# Substitutions in an antibody Fv modelled against a transposon-transfer assisting protein

The starting design is an antibody Fv that sits across a mostly helical face of a transposon-transfer assisting protein from Eubacteriales, or possibly one domain of it. All structures and effects on binding come from computational prediction, not from measurement.

Target sequence: MAKIQFEQDEYLTMAMFEDKTRTKTMQGMRECLQFIKEDQELTEIVKSTIRKMKSITDEEFKAIDLAPYKQEEGES

Starting design: VH: QVQLQQPGAELVKPGASVRLSCKASGYTLKNRAIYWVRQRPGQGLQSIGGILTDSGATNFNERFKTKATLTVDKSSSIAYLQLNSLTSEDSAVYYCTRNDHDDDDKLVGYWGQGTLVTVSA VL: DIQMTQTTSSLSASLGDRVTISCRASQDIDDYLNWYQQKPDGTVKLLIYYANDLGSGVSSRFSGSGSGTDYSLTIKNLEQEDIATYFCQQDSEGPMTFGGGTKLEIK

Residues marked HC (heavy chain) or LC (light chain) belong to the antibody, and unmarked residues to the target. Numbering is sequential along each chain.

The HC loops cover Thr23, Lys24, Gln27, Glu31 and Phe35. The LC meets Arg30, Leu33 and Ile50 and pairs acidic side chains with Arg51 and Lys54. Both chains hydrogen-bond to Gln34. Each variant is built on the incumbent, the best design so far, and compared with it.

## HC Asp105Leu

HC Asp105, in CDR-H3, hydrogen-bonds to Thr23 but lies near the like-charged Asp58. With leucine here, predicted binding deteriorates versus the incumbent. The new side chain rests against Thr21 and Thr23 without a hydrogen bond, a loss that probably outweighs any relief from repulsion.

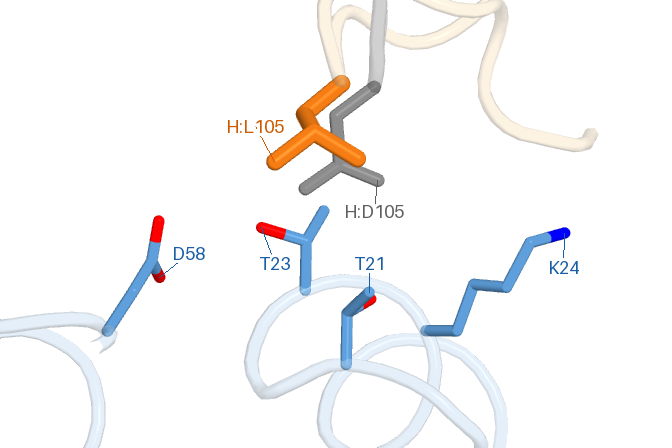
HC Asp105Leu near target Thr21, Thr23, Lys24 and Asp58, with the old side chain gray, the new one orange and target residues blue. Dashes in these pictures mark polar contacts in a single prediction; the text follows the consensus of the predictions, so the two can differ.

## HC Leu52Asp + HC Asp105Asn + LC Pro95Gln

HC Leu52 lies against Phe35, HC Asp105 bonds to Thr23, and LC Pro95 grazes Lys37. The predicted affinity conferred by this set trails that of the incumbent. HC Asp52 still meets Phe35, HC Asn105 bonds to Thr21 instead of Thr23, and LC Gln95 only brushes Gln34. A carboxylate beside an aromatic ring may be costly, but the three effects cannot be separated.

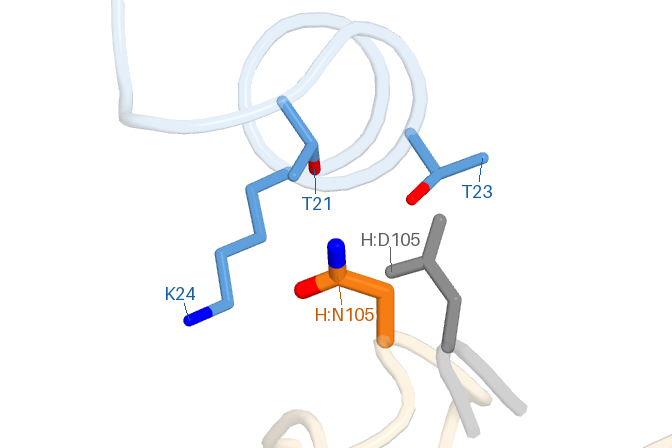
HC Asp105Asn near target Thr21, Thr23 and Lys24.

## HC Asn99Arg

HC Asn99, in CDR-H3, makes only glancing contact with Gln27 and Glu31. Should arginine replace it, recognition of the target is predicted to improve. HC Arg99 forms a salt bridge with Glu31, while HC Arg32 gains contacts with Gln27 and the Lys24 backbone. The longer, positive side chain probably helps by reaching an acid that asparagine could scarcely engage. This variant becomes the incumbent.

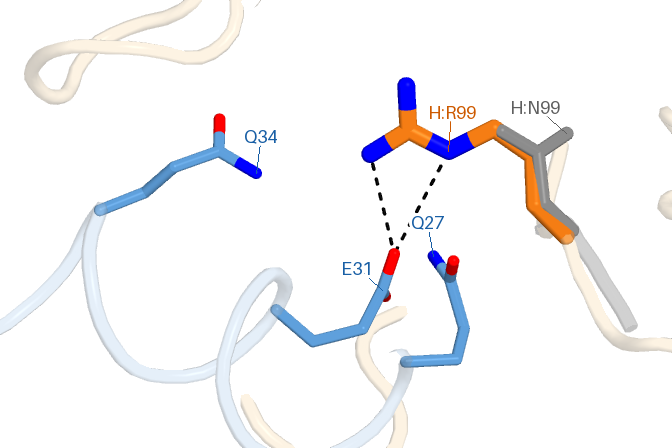
HC Asn99Arg near target Gln27, Glu31 and Gln34.

## HC Asp105Asn

HC Asp105 still bonds to Thr23, close to Asp58. With asparagine as the sole change, predicted binding holds steady. The amide keeps the Thr23 bond and removes the like-charge pairing, which suggests that hydrogen bonding matters more here than charge. The incumbent keeps its aspartate.

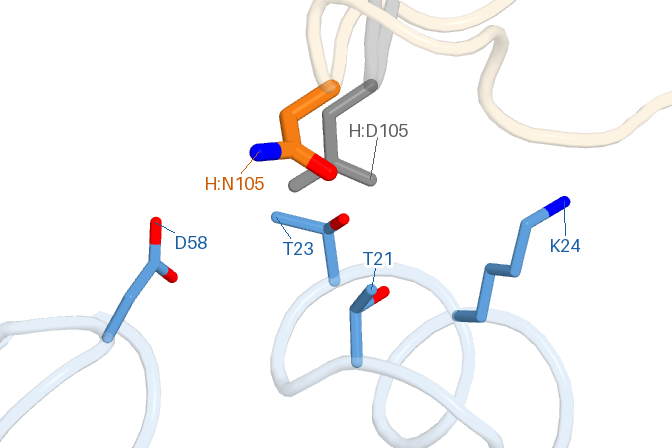
HC Asp105Asn near target Thr21, Thr23, Lys24 and Asp58.

## HC Asn31Phe + HC Gly50Arg + LC Tyr32Thr

HC Asn31 contacts Phe17, HC Gly50 lightly touches Phe35, and LC Tyr32 lies against Arg30 and Leu33. The predicted affinity of this combination falls far below the incumbent's. No reliable bound arrangement emerges, so new contacts cannot be described. Crowding at HC position 50 and loss of the LC aromatic ring are both plausible causes.

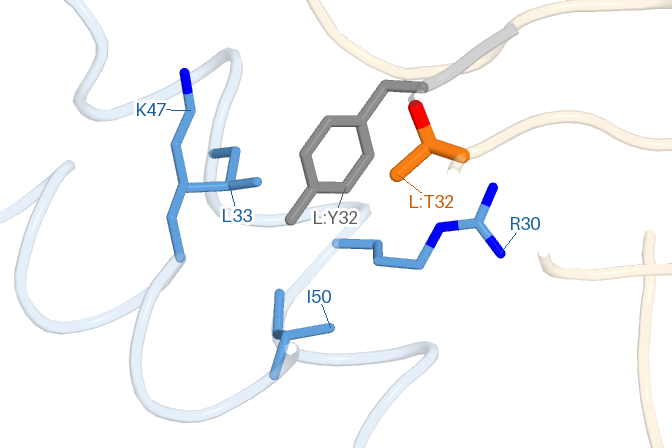
LC Tyr32Thr with target Arg30, Leu33, Lys47 and Ile50.

## HC Leu52Thr

HC Leu52, in CDR-H2, contacts Cys32 and Phe35 in the incumbent. Should it become threonine, recognition is expected to continue essentially unaltered. HC Thr52 gives up Cys32 but retains Phe35, so a smaller side chain appears sufficient. The substitution is not carried forward.

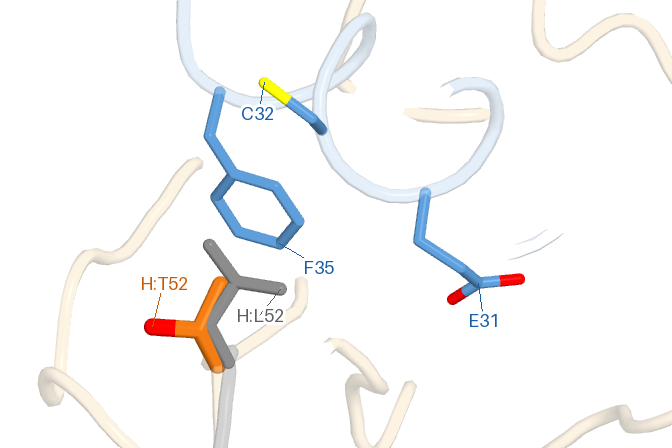
HC Leu52Thr near target Glu31, Cys32 and Phe35.

## HC Arg99Asn + LC Asp30Glu + LC Tyr32Phe

HC Arg99 pairs with Glu31, LC Asp30 pairs with Lys47, and LC Tyr32 contacts Arg30 and Leu33. With all three replaced, predicted binding stays about level with the incumbent. The Glu31 salt bridge disappears, but LC Glu30 reaches both Lys47 and Arg51, and LC Phe32 nestles against Leu33, Lys47 and Ile50. The LC changes probably offset the lost arginine, though neither is isolated. The incumbent stands.

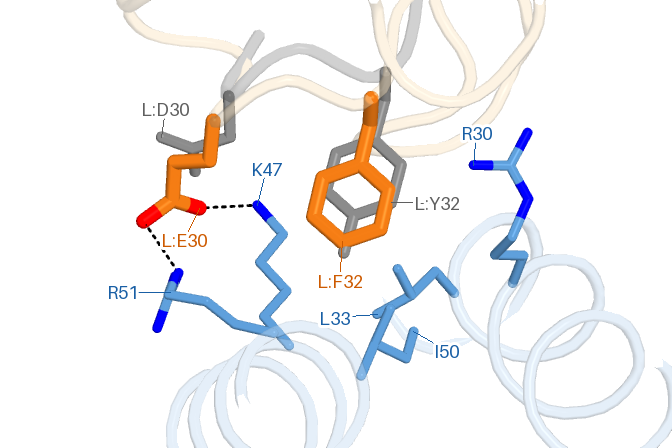
LC Tyr32Phe and LC Asp30Glu near target Arg30, Leu33, Lys47, Ile50 and Arg51.

## HC Gly50Arg

HC Gly50, in CDR-H2, sits just within reach of Phe35. The predicted affinity conferred by arginine here trails the incumbent's by a wide margin, and the complex cannot be modelled with confidence. There is probably no room for so large a side chain. This substitution alone could account for the poor showing of the earlier combination containing it.

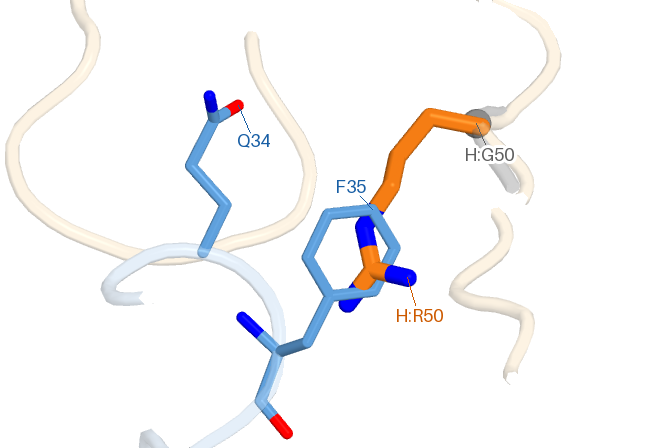
HC Gly50Arg laid onto the earlier design's pose, near target Gln34 and Phe35.

## HC Arg99Lys + LC Tyr49Met + LC Ser92Arg

HC Arg99 bridges to Glu31, framework residue LC Tyr49 has no persistent target contact, and LC Ser92 skims Lys47. Should all three be changed, recognition is predicted to deteriorate sharply. HC Lys99 makes no salt bridge, LC Met49 likewise lacks a steady contact, and LC Arg92 puts positive charge beside Lys47. Lost attraction and added repulsion may compound each other.

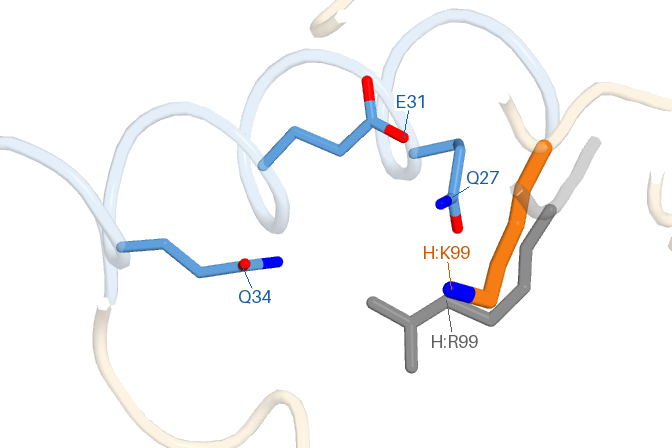
HC Arg99Lys near target Gln27, Glu31 and Gln34.

## HC His101Val

HC His101, in CDR-H3, contacts Thr23 and Gln27 and has a backbone hydrogen bond with Lys24. With valine, predicted binding improves over the incumbent. HC Val101 fits against all three residues, and hydrogen bonds appear from LC Ser92 to Lys47 and from LC Gly94 to Gln34. Salt bridges from HC Arg32 to Asp19 and from HC Asp100 to Lys24 are lost. The compact side chain may seat better against the nonpolar parts of this helix. Valine is carried forward.

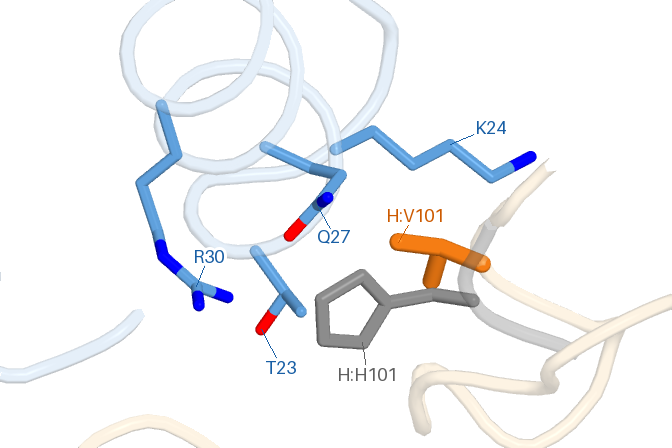
HC His101Val near target Thr23, Lys24, Gln27 and Arg30.

## HC Arg99Lys

HC Arg99 remains paired with Glu31. The predicted affinity conferred by lysine, now the only change, trails that of the incumbent. HC Lys99 merely grazes Gln27 and Glu31, and HC Arg32 loses contact with both. Positive charge alone seems insufficient, and the salt bridge probably needs arginine's reach and broad guanidinium group.

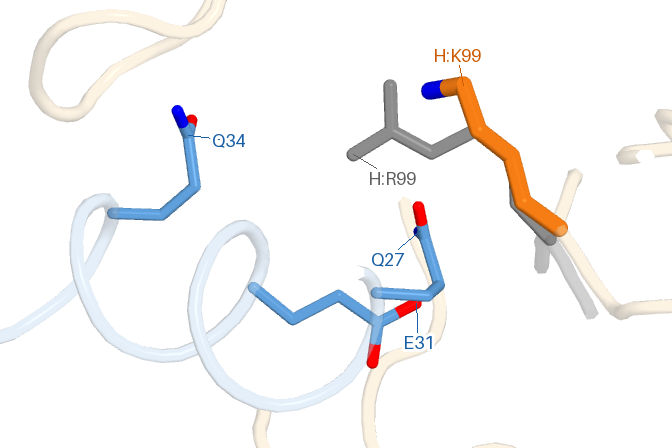
HC Arg99Lys near target Gln27, Glu31 and Gln34.

## HC Ala33Asn + HC Leu52Lys + LC Tyr32Phe

HC Ala33 touches Phe35 and has a backbone hydrogen bond with Glu31. HC Leu52 contacts Cys32 and Phe35, and LC Tyr32 contacts Leu33, Lys47 and Ile50. Should these substitutions be made together, recognition is predicted to improve.

HC Asn33 bonds to both the backbone and side chain of Glu31, HC Lys52 keeps the Phe35 contact, and LC Phe32 adds Arg30 to its neighbours. LC Asn52 also gains a hydrogen bond to Lys54. Phenylalanine may suit its largely nonpolar surroundings, but no single substitution can be credited. All three enter the incumbent.

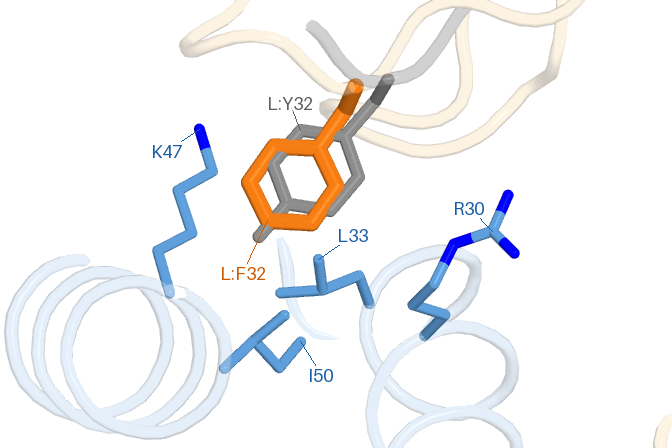
LC Tyr32Phe near target Arg30, Leu33, Lys47 and Ile50.

## HC Asn33Ala

HC Asn33, in CDR-H1, bonds to Glu31 and touches Phe35. On reversion to alanine, predicted binding holds steady. The Glu31 bonds vanish and the Phe35 contact persists, while HC Leu29 and HC Lys30 find new contacts. The preceding gain therefore seems not to require asparagine, although the incumbent retains it.

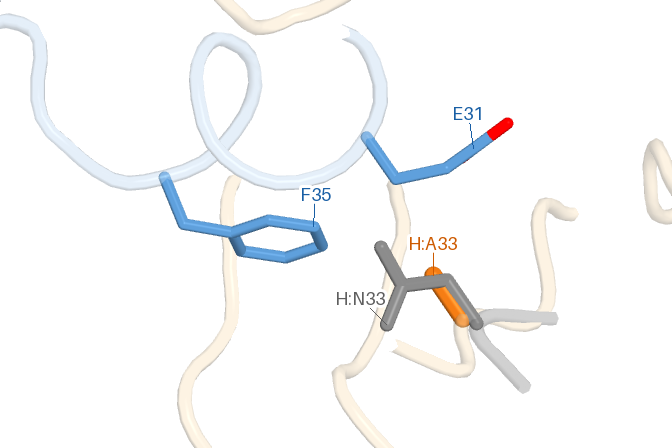
HC Asn33Ala near target Glu31 and Phe35.

## HC Leu107Thr + LC Phe32Lys + LC Pro95Leu

HC Leu107 rests on Gln27, LC Phe32 lies among Arg30, Leu33, Lys47 and Ile50, and LC Pro95 brushes Gln34. The predicted affinity of this variant is far below the incumbent's, and its placement on the target is uncertain. Lysine would bring positive charge into a hydrophobic patch with basic edges, but the other substitutions may also contribute.

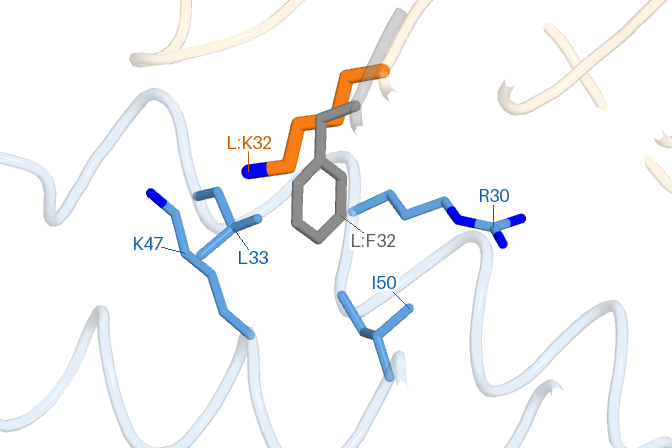
LC Phe32Lys with target Arg30, Leu33, Lys47 and Ile50.

## LC Asp91Glu

LC Asp91, in CDR-L3, forms a salt bridge with Arg30 and a backbone hydrogen bond with Gln34. Should it be lengthened to glutamate, recognition is expected to stay much the same. The Gln34 bond survives, but Arg30 loses both the salt bridge and its bond to LC Asn34. The unfavourable proximity of HC Arg99 to Arg30 also disappears, perhaps compensating. The incumbent is unchanged.

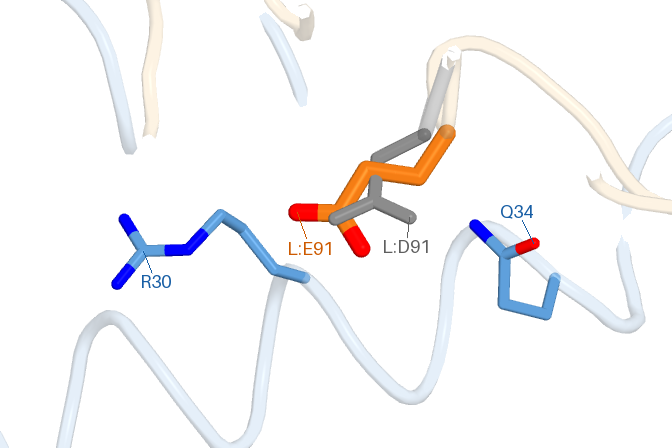
LC Asp91Glu near target Arg30 and Gln34.

## Final design

The best design overall carries HC Ala33Asn + HC Leu52Lys + HC Asn99Arg + HC His101Val + LC Tyr32Phe. Its interface is modelled with confidence, and its predicted binding is far better than that of the starting design.

Final sequence: VH: QVQLQQPGAELVKPGASVRLSCKASGYTLKNRNIYWVRQRPGQGLQSIGGIKTDSGATNFNERFKTKATLTVDKSSSIAYLQLNSLTSEDSAVYYCTRRDVDDDDKLVGYWGQGTLVTVSA VL: DIQMTQTTSSLSASLGDRVTISCRASQDIDDFLNWYQQKPDGTVKLLIYYANDLGSGVSSRFSGSGSGTDYSLTIKNLEQEDIATYFCQQDSEGPMTFGGGTKLEIK

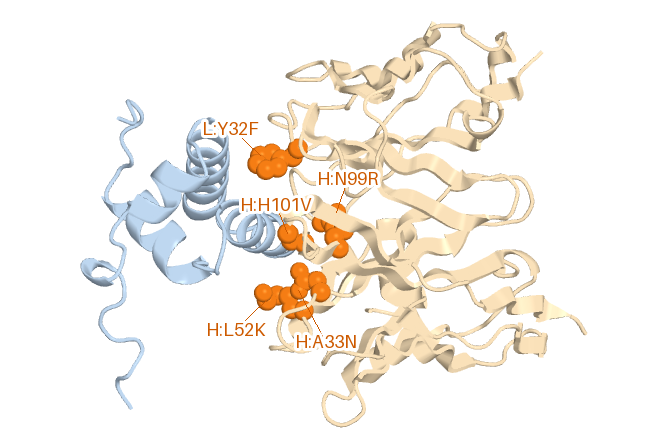
The final complex, with the target pale blue, the binder pale orange and side chains that differ from the start as orange spheres.

## What the target wants from a binder

The predictions favour arginine at HC 99 to pair with Glu31, and compact, nonpolar valine at HC 101 against Thr23, Lys24 and Gln27. These are the gains that single substitutions isolate. HC 105 does best with a hydrogen-bonding partner for Thr23, either aspartate or asparagine. Around Phe35, HC 33 and HC 52 tolerate some variety, whereas HC 50 probably needs to stay small.

The favoured designs keep an aromatic ring at LC 32 over Leu33 and Ile50, although its contribution is never tested alone. In the final model, acids at LC 30, LC 53 and LC 91 meet Lys47, Lys54 and Arg30, respectively, and both chains hydrogen-bond to Gln34.

The predictions argue against arginine at HC 50, lysine at HC 99 and leucine at HC 105. Less certainly, since the evidence comes from combined substitutions, they also discourage positive charge at LC 32 or LC 92, which face the target's basic residues.